Substitutions in a minibinder against a bacterial HTH hxlR-type domain-containing protein

Target sequence: MGMRGDVYDRNCPSREIANHATSHWGSLVLGKLVEGTKRFSGLRRAVPGISEKMLAQTLQALERDGLVLREVRPVIPPHVDYTLTPLGTQVAEQIRGLFGWIEDNLPSLLAAQQAYDARRVDNV

Starting binder sequence: MSIKESKEKFKKDVKELLELAKEKGADSKEFRDYMKYVEKKADKSDDPEELSELFDELFDSKMAIIIMNEDR

Structure prediction before any mutation:
Amino acid sequence: MGMRGDVYDRNCPSREIANHATSHWGSLVLGKLVEGTKRFSGLRRAVPGISEKMLAQTLQALERDGLVLREVRPVIPPHVDYTLTPLGTQVAEQIRGLFGWIEDNLPSLLAAQQAYDARRVDNV
Amino acid sequence: MSIKESKEKFKKDVKELLELAKEKGADSKEFRDYMKYVEKKADKSDDPEELSELFDELFDSKMAIIIMNEDR
């Protein structure tokens, strides 16, 4: 009777889903889909640096996890629409909260980086 | 990229998309006619934003054709 997952258990399915949702590309894609339904081209522009292959792989994993709905539009020319599911929206809002915290605290984080880098130059 | 270079790239990308459509069984007279229409539209355009939107349409179609073939 599976009631709650454990992301610290390597064999728990929740670990795999967490890896997808918190991955470099997965978190960015989920975050941008909060804005609404997007095509491949819209996501590629919204997530700078992502390759076609990585975008397709990311979306496939998120679809399999039930976080993203994929809808093929049978028109000419065809296209595919990606939308957050209700579950996907919930997790994407959590991710947006994390990104917001990082953005709000960027000056403090950069100061810490500078201090670390200055110490390493001295110790080299 | 100049507008002229963009038009040359668009023409190449249309040819590649037509080849992909044949390979993946997504080819049709309607699809080929639409590709001719957008190629002509790109050739007449002097608007970088319009060209960018046409490139997006080719990319979206490419990805959809790949996905439809994998689902079969």

Nothing was measured in the laboratory; all structures and effects on binding are a model's predictions.

With M63L/A64V, in helix 3, the binder was predicted to grip the target far worse than the starting template. L63 rested against target F40 as the methionine had, while V64 kept target P78 and H79 and added V72. However, binder F59 lost target S41 and R44, and binder K62 lost its salt bridge to target E52. The branched side chains may have shifted the helix, though neither substitution could be blamed alone.

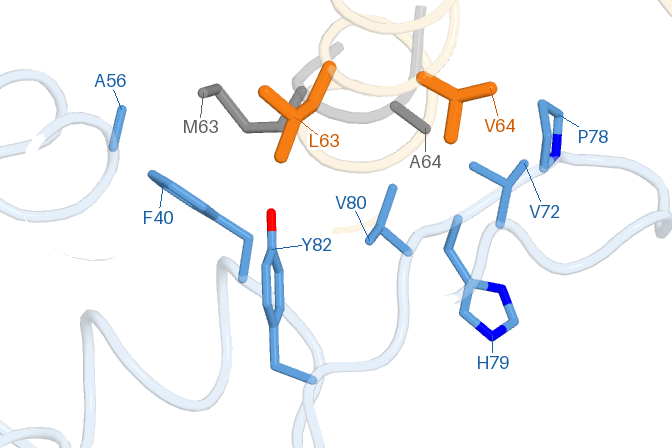
M63L/A64V near target F40, V72, P78 and H79, with old side chains in gray, new ones in orange and target residues in blue. Each close-up shows one of several predicted models, with close polar atoms joined by dashes; the discussion ignores those that don't recur across predictions.

S61T, in helix 3, likely disfavored complex formation. The serine had hydrogen-bonded to the backbone of target P78, whereas threonine only leaned against P77 and P78. Its extra methyl group may have kept the hydroxyl out of bonding position.

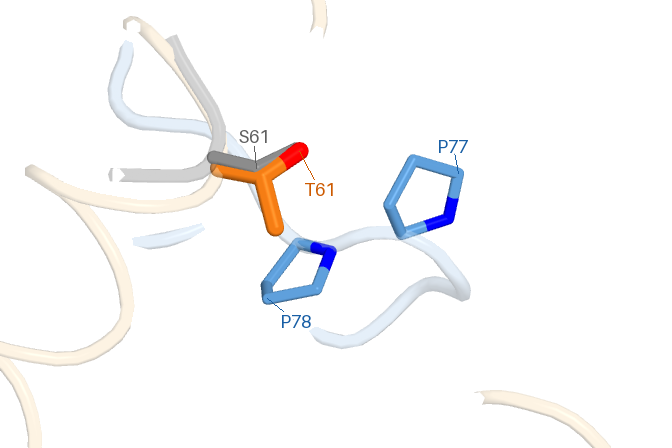
S61T beside target P77 and P78.

Placing a charge at the same site, S61D, greatly weakened predicted binding. Aspartate touched target P77 but lost the backbone hydrogen bond, as threonine had. Binder E57 and A64 also lost target P77 and H79, respectively, and a new salt bridge from binder D60 to target R39 did not compensate. A carboxylate beside proline rings probably sheds water for little return.

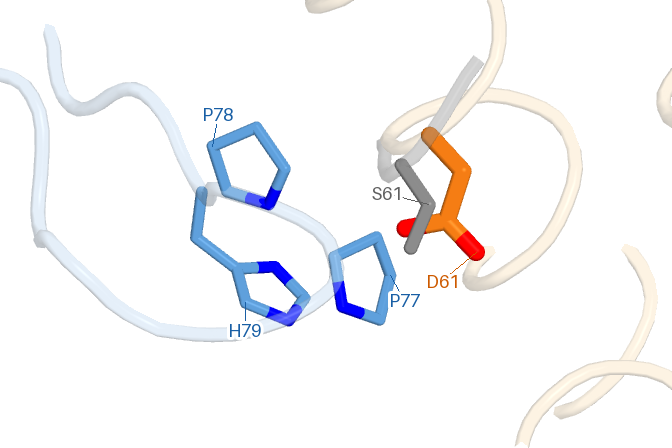
S61D with target P77, P78 and H79.

With E30Y/E57N, the modelled grip was far worse. In helix 2, Y30 lay against target I76 just as the glutamate had. In helix 3, N57 gave up the contact with target P77 and only grazed R39. That loss may have mattered, but the two substitutions were not tested separately.

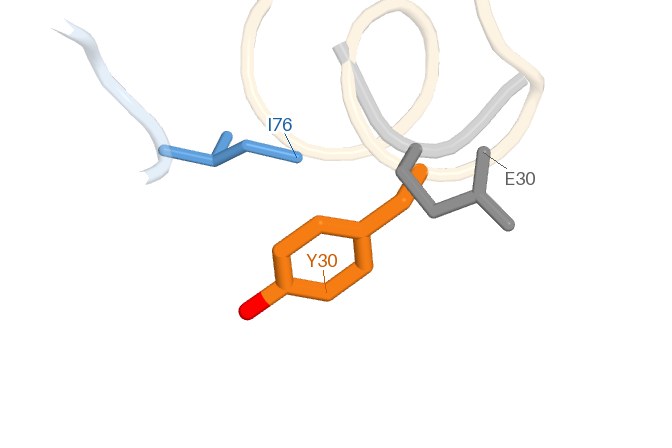
E30Y next to target I76.

D56E, in helix 3, likely disfavored complex formation by a wide margin. Glutamate preserved both the contact with target S41 and the salt bridge to R45, but binder I67 came away from target F40. The longer side chain may have fitted the same partners less comfortably.

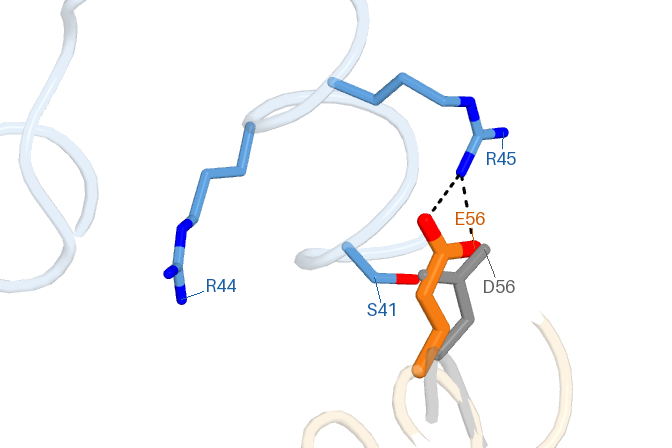
D56E with target S41, R44 and R45.

Removing a helix 3 side chain with I67G sharply weakened computed binding. Isoleucine had lain against target F40 and R70, while glycine scarcely reached R70. Binder M68 lost target V72, although binder I65 gained contact with target P78. Lost packing and glycine's low helix propensity were both plausible causes.

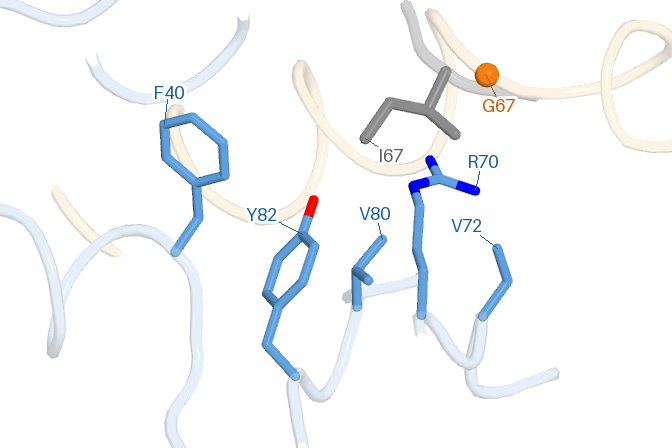
I67G among target F40, R70 and V72.

With I65W, also in helix 3, the binder was expected to hold the target far less well. Tryptophan settled against target P78, which isoleucine had only brushed, but binder I67 lost target F40. The bulky ring may have made its contact at the expense of the helix's overall fit.

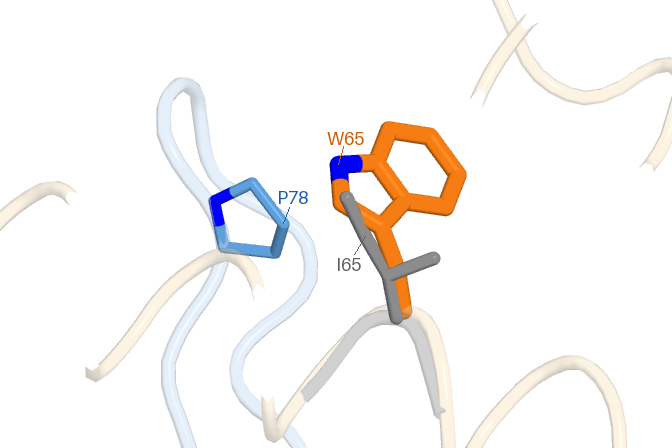
I65W beside target P78.

N69A, near the end of helix 3, likely favored complex formation, and this variant replaced the starting design as the template. Neither residue made a lasting contact with the target, so the interface did not explain the gain. Alanine suits a helix better than asparagine and may have steadied this segment.

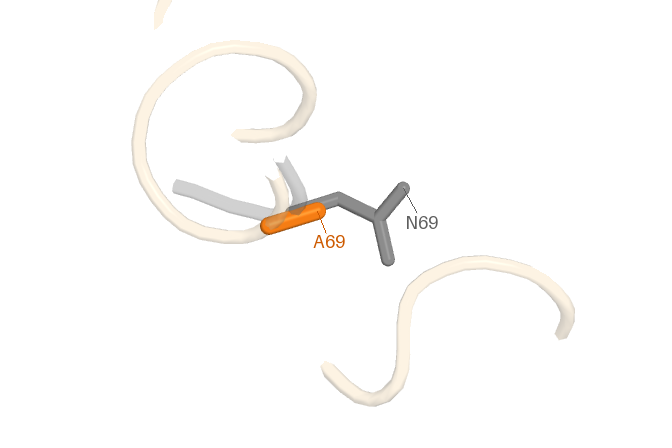
N69A, with no target residue close enough to be drawn.

The polar substitution I67S weakened predicted binding relative to the new template. Serine traded the packing against target F40 and R70 for a hydrogen bond to R70. In this setting, the bond apparently did not repay the loss of nonpolar surface.

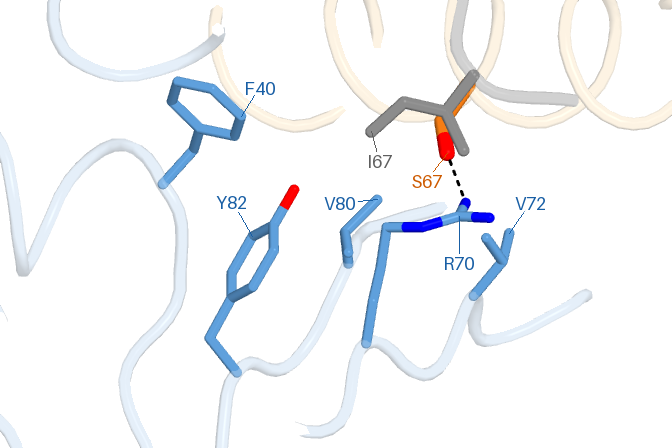
I67S among target F40, R70 and V72.

With Y34F/F59E, the modelled grip was about the same, and the template was kept. F34, in helix 2, still met target P77. E59, in helix 3, retained the phenylalanine's contacts with target F40, S41 and R44 and formed a salt bridge to R44, but sat near the like charge of target E52. Binder D56 added packing against target R45, while binder I67 lost target F40. Gains and losses may have cancelled.

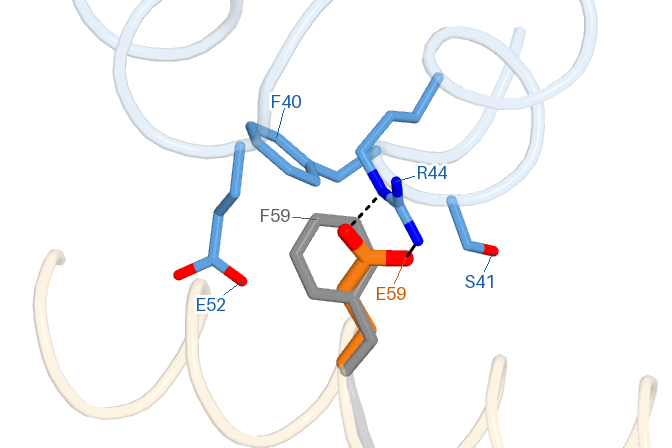
F59E surrounded by target F40, S41, R44 and E52.

D56E, now made on the N69A template, again likely disfavored complex formation. The contact with target S41 and the salt bridge to R45 persisted, and nothing was lost elsewhere. The contacts thus offered no explanation, but two setbacks suggested that the shorter acid fitted better.

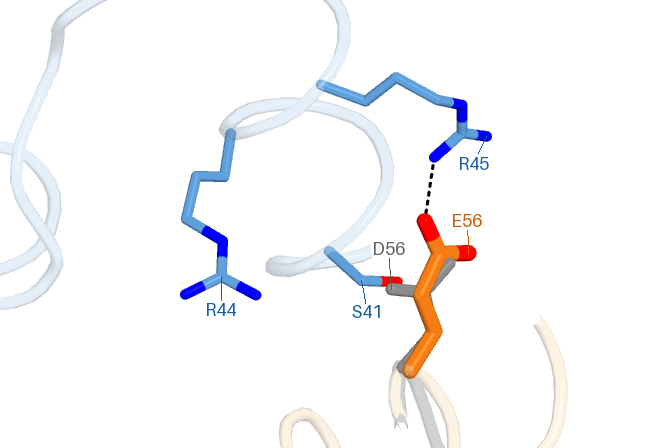
D56E alongside target S41, R44 and R45.

The hydrophobic exchange M63I left predicted binding essentially as it was and was not carried forward. Isoleucine touched target F40 and E52, as methionine did in this template. Binder I67 lost target F40 at no evident cost, so that contact alone was a poor guide to outcome.

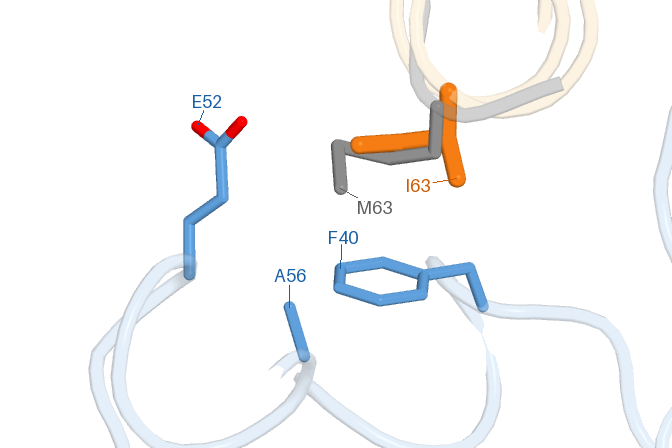
M63I near target F40, E52 and A56.

With Y34D, the binder was predicted to grip the target worse. The tyrosine had rested on target P77, whereas aspartate only skimmed I76 and P77, and binder E57 also lost target P77. Aromatic rings pack well against proline, and a short, charged side chain probably could not supply that surface.

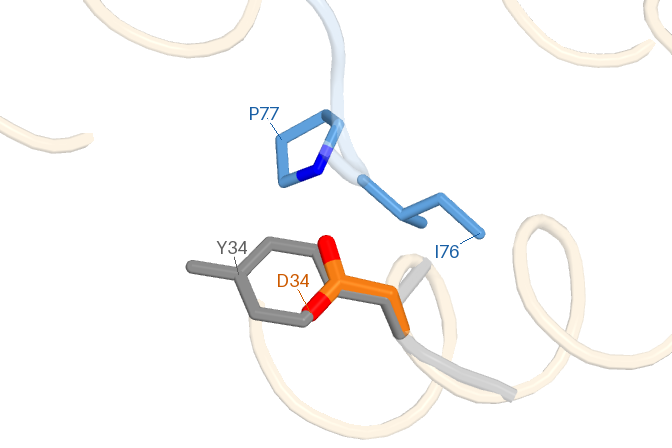
Y34D beside target I76 and P77.

D71A, at the end of helix 3, likely disfavored complex formation. The salt bridge to target R70 disappeared, and alanine found no stable partner on the target. The charge pair therefore seemed useful even this close to the binder's terminus.

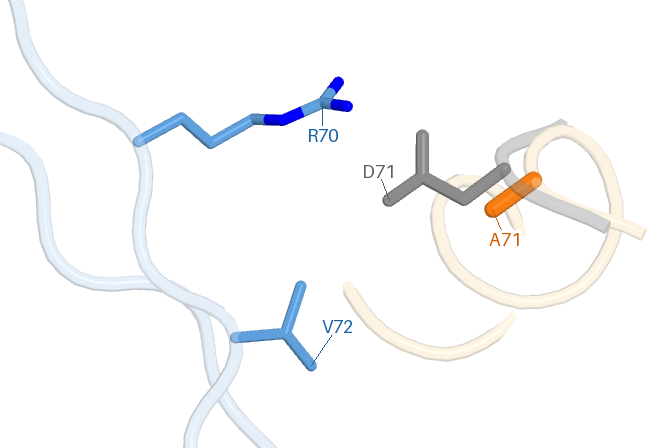
D71A near target R70 and V72.

The paired substitutions F59L/I67S strengthened predicted binding, and the variant became the template. L59 met target F40, S41, R44 and E52, as phenylalanine had, and S67 again replaced isoleucine's packing with a hydrogen bond to target R70. Because I67S alone had hurt the same template, the gain pointed to F59L, at least alongside S67. Leucine may have fitted this site more easily, though its unchanged partners did not reveal why.

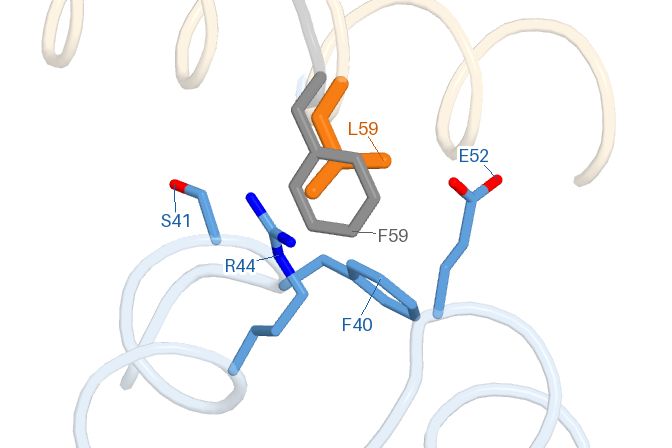
F59L surrounded by target F40, S41, R44 and E52.

With D33E/M63I, the computed grip stayed about the same, and the template was retained. Binder position 33, in helix 2, had no persistent target contact with either acid. I63 kept methionine's contact with target F40, consistent with the earlier tolerance of this substitution.

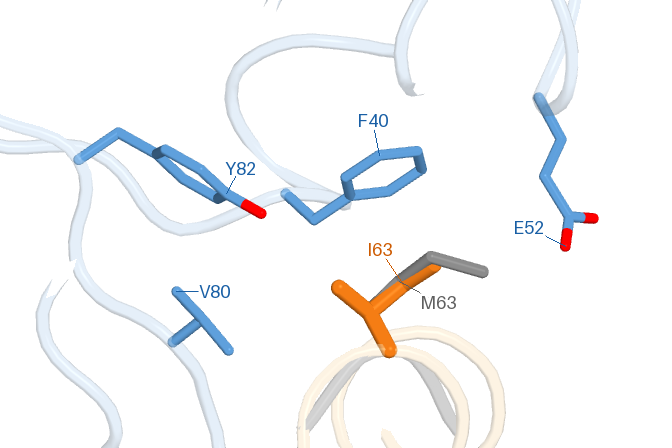
M63I with target F40, E52, V80 and Y82.

The best design carried F59L/S67/A69 in helix 3, the last two from I67S and N69A. It was predicted to bind far better than the starting design, and its interface was modelled with confidence.

Final binder sequence: MSIKESKEKFKKDVKELLELAKEKGADSKEFRDYMKYVEKKADKSDDPEELSELFDELLDSKMAIISMAEDR

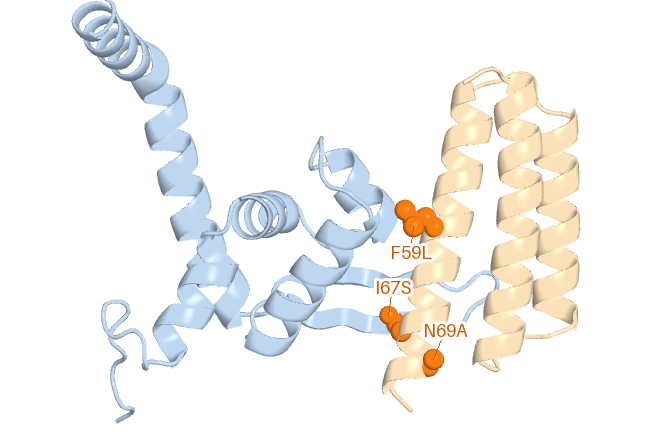
The whole final complex, with the target in pale blue, the binder in pale orange and the side chains changed by F59L/I67S/N69A as orange spheres.

Overall, the predictions favored a binder whose helix 3 combined nonpolar contacts with closely fitted polar ones. Target F40 was met by medium-sized hydrophobic side chains: leucine at binder position 59 and methionine or isoleucine at 63. The target's I76–P78 loop appeared to want an aromatic ring at binder position 34 and serine at 61 to bond with its backbone. Target R45 and R70 were best served by aspartates at binder positions 56 and 71. Away from the interface, alanine was preferred to asparagine at binder position 69.

The final model also used binder residues that were never varied. S52 and D60 hydrogen-bonded to target R45 and S41, respectively, binder K62 paired with target E52, and binder F31 and M68 rested against target P78.

For the binder, the predictions argued against lengthening D56, replacing S61 with threonine or aspartate, placing aspartate at 34, tryptophan at 65 or glycine at 67, and removing the charge at 71. M63L/A64V and E30Y/E57N were disfavored as pairs, and serine at 67 was part of an improvement only when combined with L59.